User: A phenylalanine in a loop sits at the centre of this site on a thioredoxin domain-containing protein from Bacillaceae. How does a 77-residue minibinder engage it?

Target: MEETTKKQVGRMKLHSIDEVEGFISSNRLAVLFISSPGCSVCQALLPRIEDMLQRQPEVELGYADASEVQEVTGKFLAFGAPTILVFAEGKEQIREGRFIRMEEFEDRLERLISMTKY

Starting binder: SVTFEDLSPRQKREFRRGARPLREYFASQLKNAILEFLDEHPEPSDANIREFIRQIRELMEMARQSMRKHLQYVAQQ

Computed backbone of the complex, before any changes:
Amino acid sequence: MEETTKKQVGRMKLHSIDEVEGFISSNRLAVLFISSPGCSVCQALLPRIEDMLQRQPEVELGYADASEVQEVTGKFLAFGAPTILVFAEGKEQIREGRFIRMEEFEDRLERLISMTKY
Amino acid sequence: SVTFEDLSPRQKREFRRGARPLREYFASQLKNAILEFLDEHPEPSDANIREFIRQIRELMEMARQSMRKHLQYVAQQ
Repeated sequence: MEETTKKQVGRMKLHSIDEVEGFISSNRLAVLFISSPGCSVCQALLPRIEDMLQRQPEVELGYADASEVQEVTGKFLAFGAPTILVFAEGKEQIREGRFIRMEEFEDRLERLISMTKY
Repeated sequence: SVTFEDLSPRQKREFRRGARPLREYFASQLKNAILEFLDEHPEPSDANIREFIRQIRELMEMARQSMRKHLQYVAQQ
């Protein structure tokens, strides 16, 4: 498998609560996308998030299926799919769901990125 | 099944603490749904309105299920 120098937003599949917590703590800026099986909104939205994050190289994207990692529901109060969480330095800063407004989300994310550069 | 009244005083405090951000989250999702609908439909048809109402009912059902699961989670702690 080829390692390239070109920035590619990688979708990291997270298989356990330990992996989710490690993803959040190990990355300065992390987006956690929580989905469930058969969620058509999730299937449509995840590629849009991936595409938007191509413009934000500081941000890592992780994906968890709540039916596989059931602890995320109670841990993050993620009682519906999709739930999209943005963490800065391990702290939840942005929370979005099915009715996300992508332009507003991108604007908020850009402001958050700007605030965490120092 | 477990009700709010079944909770201990500590569990009631825990439930209320988690319920507030859940209510705020669903209120925000409802606001966003309304804004998106009005942006996309300056002259909404009957069919547009019916589909919007269906989406709102689904959102409210998700809110009901989330509060029930939050209650169950708190009761198990």

Reply: The structures and outcomes here are all computed, with nothing measured at the bench. That residue is target Phe99, surrounded by Gln29, Asn32 and Ala33 from the binder's first helix and Gln55 and Leu59 from its second. Nearby, target Arg98 and Arg101 form salt bridges with binder Glu58 and Asp39, respectively. Another target loop presents Phe79 to binder Leu22, Ser66, Lys69 and His70.

User: What does Leu59 to Ile do in the second helix?

Reply: It is expected to reduce affinity, so leucine stays. Isoleucine still touches target Phe99, but binder Gln29 loses its contact with that residue and its hydrogen bond to the backbone of target Arg98. Branching nearer the backbone may disturb the neighbouring fit.

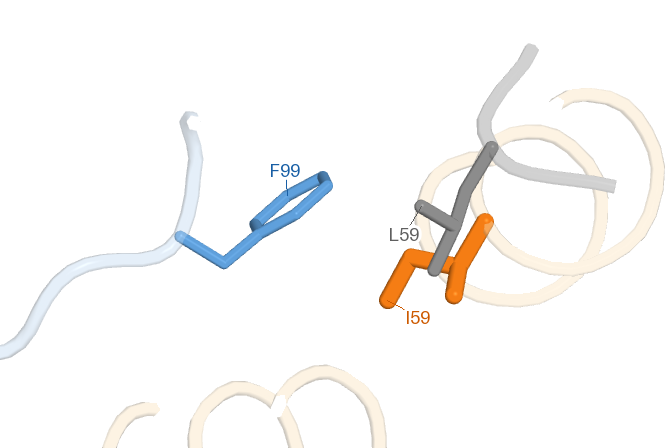
Binder Leu59 to Ile beside target Phe99, with the old side chain gray, the new one orange and the target blue. The close-ups each come from a single predicted structure, whose polar contacts are dashed; a bond that most other predictions lack is treated as absent in the text.

User: And Glu58 to Gln, next door?

Reply: Predicted binding is about the same, and glutamate stays. The salt bridge to target Arg98 gives way to a glancing contact, while binder Glu36 pairs with target Arg101. The original bridge may be dispensable, or the new one may compensate.

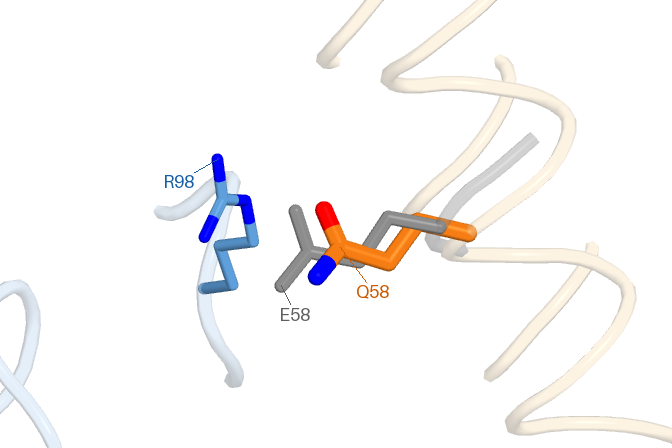
Binder Glu58 to Gln beside target Arg98.

User: What about Asn32 to Asp in the first helix?

Reply: This variant is far less likely to bind, by the model, and is dropped. Asparagine hydrogen-bonds to the backbone of target Phe99 and lies against Phe99 and Arg101. The aspartate variant cannot be placed reliably, so its contacts are unknown. Replacing an amide's hydrogen-bond donor with a charge is a plausible cause.

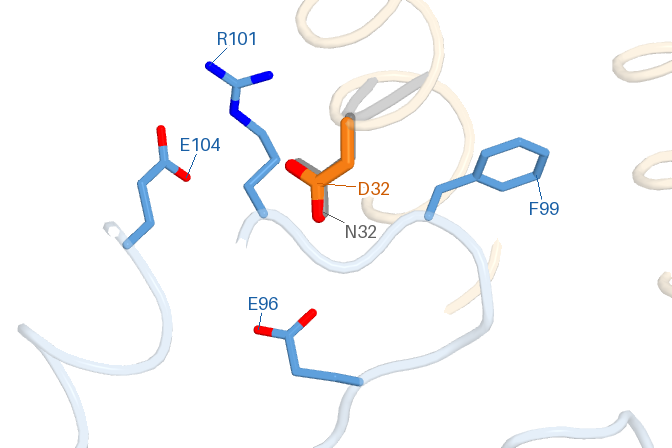
Binder Asn32 to Asp with target Glu96, Phe99, Arg101 and Glu104.

User: How does Gln29 to Ala fare, a turn earlier?

Reply: The modelled interaction gets weaker, so glutamine remains. It touches target Gly97 and Phe99 and hydrogen-bonds to the backbone of Arg98 and Phe99. Alanine's methyl group cannot make such bonds, which probably matters, though this variant's position on the target is uncertain.

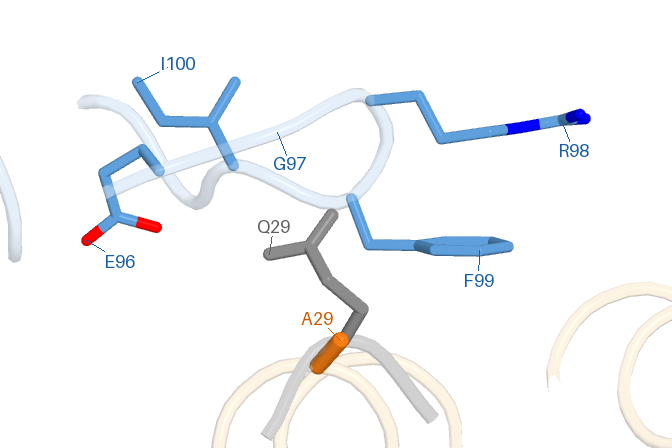
Binder Gln29 to Ala along target Glu96 through Ile100.

User: What happens with Phe26 to Tyr, also in the first helix?

Reply: This mutation is expected to enhance affinity, and it joins the best design so far. Neither ring keeps a consistent contact with the target. Elsewhere, binder Glu36 gains a salt bridge to target Arg101, binder Met62 leaves target Gly80, and binder Ser66 loses its hydrogen bond to the backbone of target Phe79. These shifts do not clearly explain the gain.

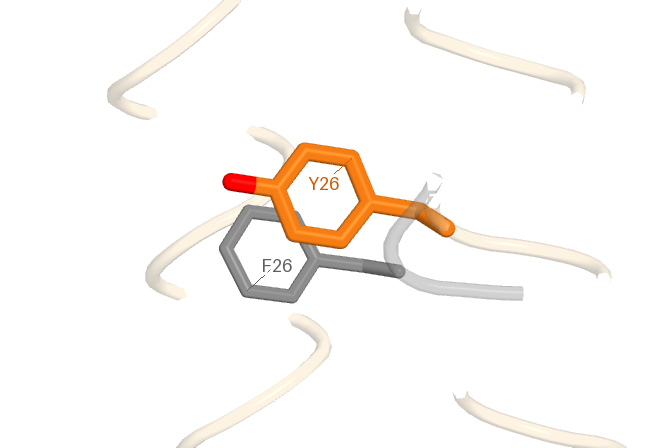
Binder Phe26 to Tyr, with no target residue near enough to draw.

User: With Tyr26 in place, what does Ala33 to Ser do?

Reply: The model makes it less likely to bind, so alanine is kept. Both side chains reach target Phe99 from the first helix, but target Arg101 loses its packing with binder Glu36 and its salt bridge with binder Asp39. A polar hydroxyl may be poorly accommodated beside the aromatic ring.

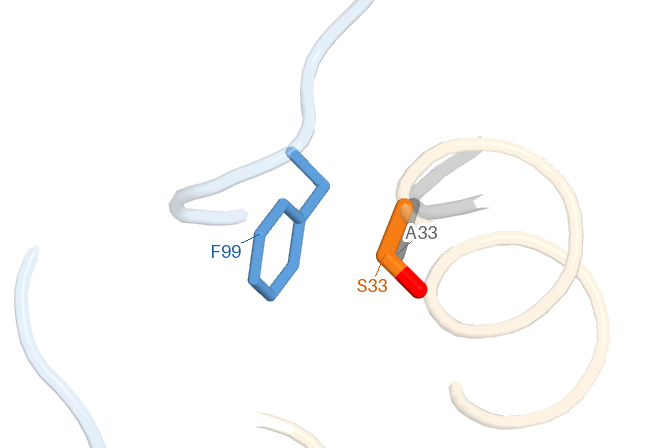
Binder Ala33 to Ser beside target Phe99.

User: And Ser66 to Glu in the second helix?

Reply: The modelled interaction gets much weaker, and serine stays. Glutamate preserves the contact with target Phe79 and even adds a hydrogen bond to the backbone of target Gly80. The cost of fitting a longer, charged side chain against a nonpolar ring may outweigh that bond.

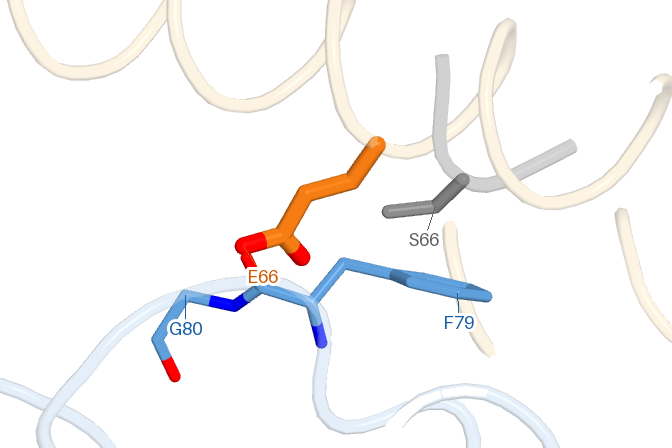
Binder Ser66 to Glu with target Phe79 and Gly80.

User: What about Asp39 to Glu in the first helix?

Reply: Expected affinity hardly moves, so aspartate remains. Either acid forms a salt bridge with target Arg101. With the longer one, binder Glu36 loses its hold on that arginine, which suggests the two acids compete for one partner.

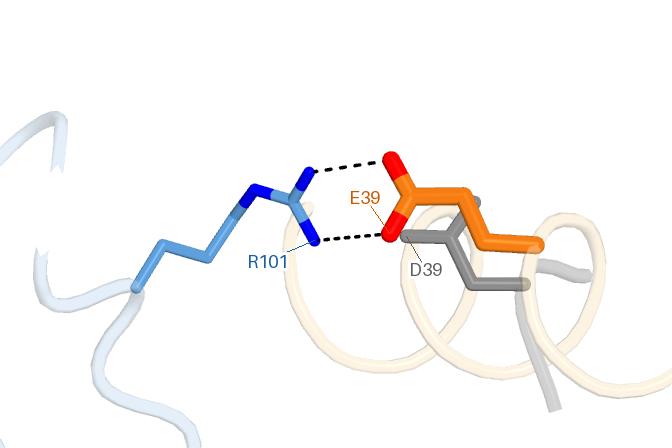
Binder Asp39 to Glu beside target Arg101.

User: How does Glu36 to Ile fare, a turn earlier?

Reply: It is more likely to bind, by the model, and Ile36 is carried forward with Tyr26. Isoleucine gives up the salt bridge to target Arg101 but still rests against it, and now reaches target Phe99 too. Nonpolar cover for that ring appears to be worth more here than the charge pair.

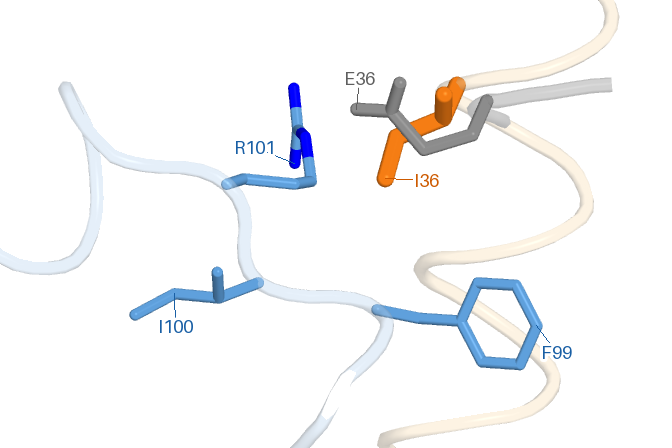
Binder Glu36 to Ile with target Phe99, Ile100 and Arg101.

User: What does His70 to Leu do in the second helix?

Reply: The modelled interaction is essentially unchanged, and histidine stays. Histidine touches target Leu77 and Phe79, whereas leucine meets only Phe79. The histidine ring therefore does not seem essential.

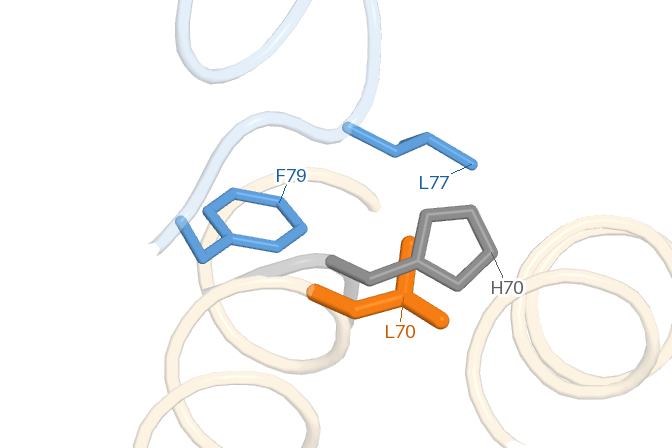
Binder His70 to Leu with target Leu77 and Phe79.

User: And Ser66 to Arg?

Reply: It is expected to reduce affinity sharply and is set aside. Arginine still meets target Phe79, but binder Tyr25, His70 and Tyr73 lose contact with target Gly97, Phe79 and Gly74, respectively. Long side chains of either charge fare badly here, suggesting crowding or the cost of burying a charge.

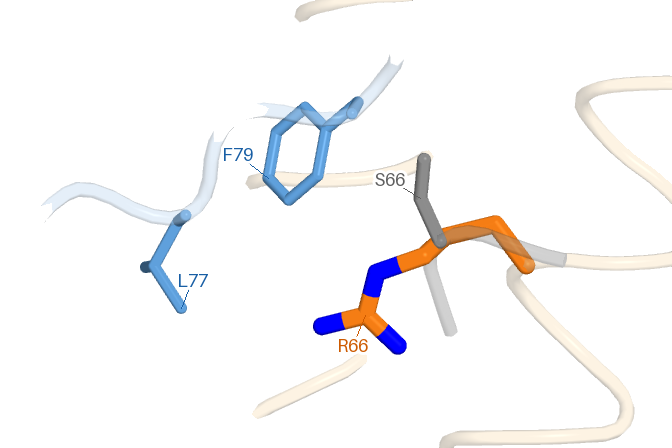
Binder Ser66 to Arg with target Leu77 and Phe79.

User: What about Tyr73 to Leu, further along that helix?

Reply: By the model, it is about as likely to bind as the best design so far, which keeps its tyrosine. The ring lies against Gly74 in a target helix, while leucine only grazes it. That contact seems to contribute little.

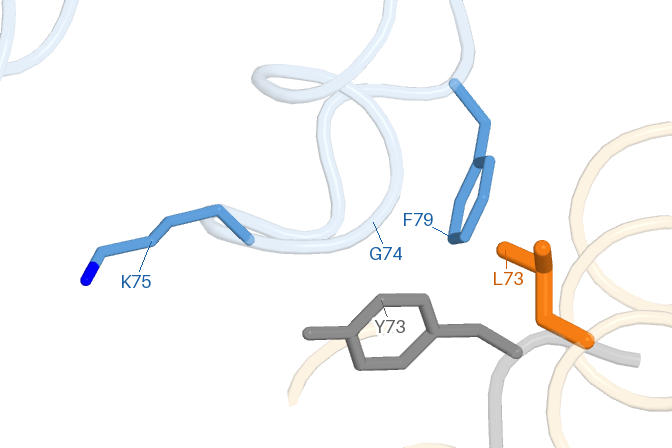
Binder Tyr73 to Leu with target Gly74, Lys75 and Phe79.

User: What happens with Leu22 to Asp in the first helix?

Reply: The modelled interaction weakens, so leucine is retained. Leucine sits against target Phe79, while aspartate finds no lasting partner on the target. Binder His70 also loses that ring, and binder Tyr25 and Tyr73 shed contacts. A short, charged side chain probably undoes the nonpolar packing around this loop.

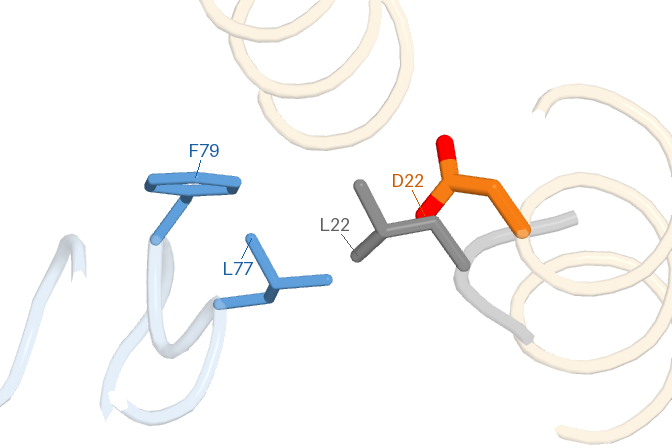
Binder Leu22 to Asp with target Leu77 and Phe79.

User: And Ser66 to Ala?

Reply: No real change in affinity is expected, and serine stays. Alanine touches target Phe79 just as serine does, so the hydroxyl looks unnecessary. Together with the glutamate and arginine variants, this points to a position suited to small, uncharged residues.

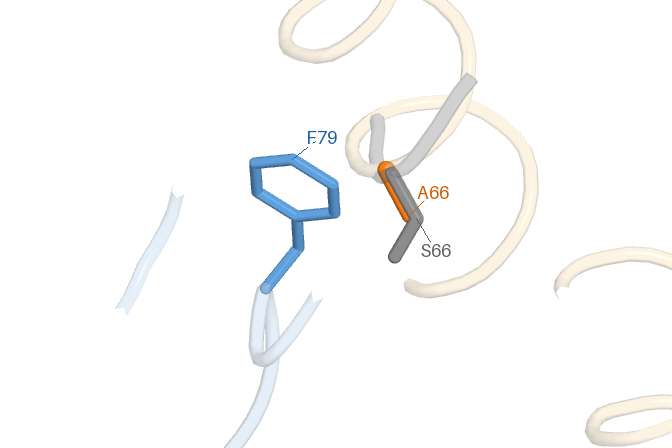
Binder Ser66 to Ala beside target Phe79.

User: How does Leu35 to Asp fare in the first helix?

Reply: Predicted binding holds level, and leucine remains. Both residues lie against target Arg101, and aspartate forms no salt bridge despite its complementary charge. This position seems more tolerant of an acid than binder position 22.

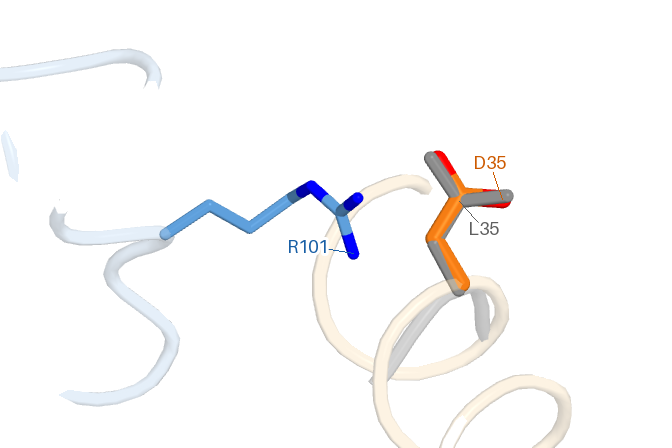
Binder Leu35 to Asp beside target Arg101.

User: What does Tyr25 to Ser do in the same helix?

Reply: It leaves the modelled interaction about as strong, and is not adopted. Tyrosine spans target Arg95 and Glu96, in a strand, and the adjoining Gly97, while serine reaches only Arg95. Binder Gln29 also loses hydrogen bonds to target Glu96 and the Phe99 backbone. The contacts do not explain why these losses cost so little.

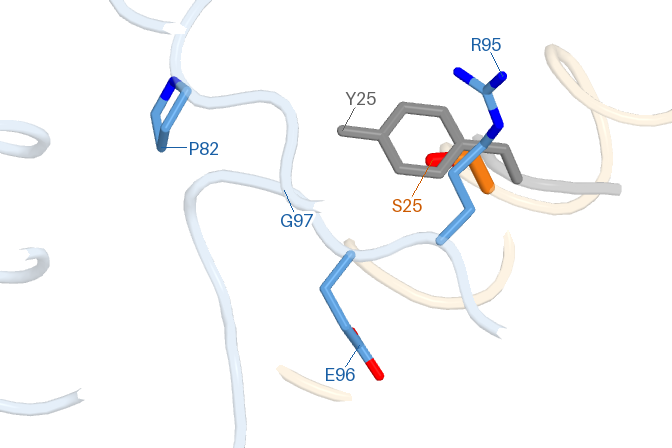
Binder Tyr25 to Ser with target Pro82, Arg95, Glu96 and Gly97.

User: And Tyr25 to His?

Reply: This mutation is expected to enhance affinity greatly, and it is kept. Histidine retains the contacts with target Arg95 and Glu96 but not Gly97. Binder Gln55 now touches target Phe99, while binder Gln29 loses its hydrogen bond to target Glu96. Since serine makes no difference, smaller size alone is an unlikely cause. A compact polar ring may suit this charged strand, though the contacts leave the size of the gain unexplained.

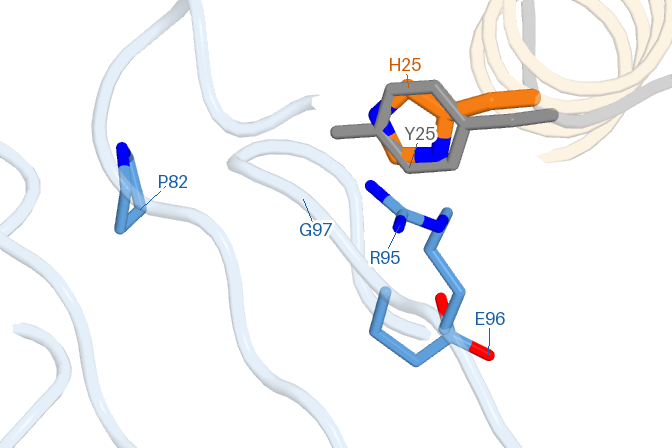
Binder Tyr25 to His with target Pro82, Arg95, Glu96 and Gly97.

User: Which design comes out best overall?

Reply: It is the one combining Tyr25 to His, Phe26 to Tyr and Glu36 to Ile. By the model, it is far more likely to bind than the starting design, and its interface is predicted with confidence.

Its sequence is: SVTFEDLSPRQKREFRRGARPLREHYASQLKNAILIFLDEHPEPSDANIREFIRQIRELMEMARQSMRKHLQYVAQQ

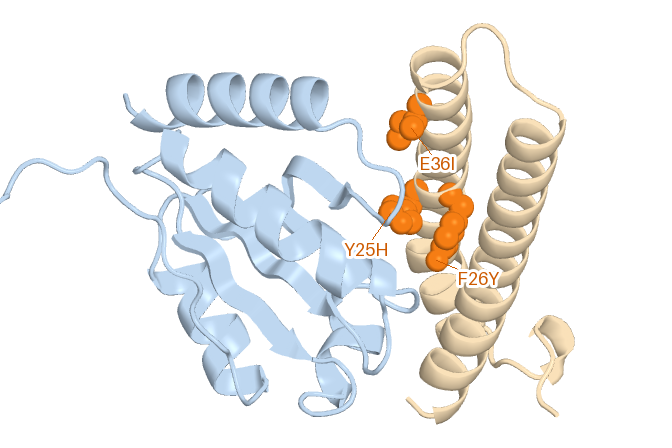
The whole final complex, with the target pale blue, the binder pale orange and the side chains that differ from the start as orange spheres.

User: What does this target want from a binder?

Reply: The predictions favor nonpolar side chains around target Phe99, combined with hydrogen bonds to the backbone of its loop. On the binder, Ala33, Ile36 and Leu59 supply the cover, and the amides of Gln29 and Asn32 supply the bonds. They also favor binder His25 against the target's Arg95 and Glu96, and binder Tyr26, whose benefit appears indirect. At target Phe79, the preferred partners are a hydrophobic residue like leucine at binder position 22 and a small, neutral serine or alanine at 66.

Binder positions 35, 39, 58, 70 and 73 each tolerate the one replacement tried, and individual salt bridges to the target's arginines seem less important than the fit around its phenylalanines. The predictions argue against aspartate at binder position 22 or 32, trimming 29 to alanine, serine at 33, isoleucine at 59, and long, charged side chains at 66.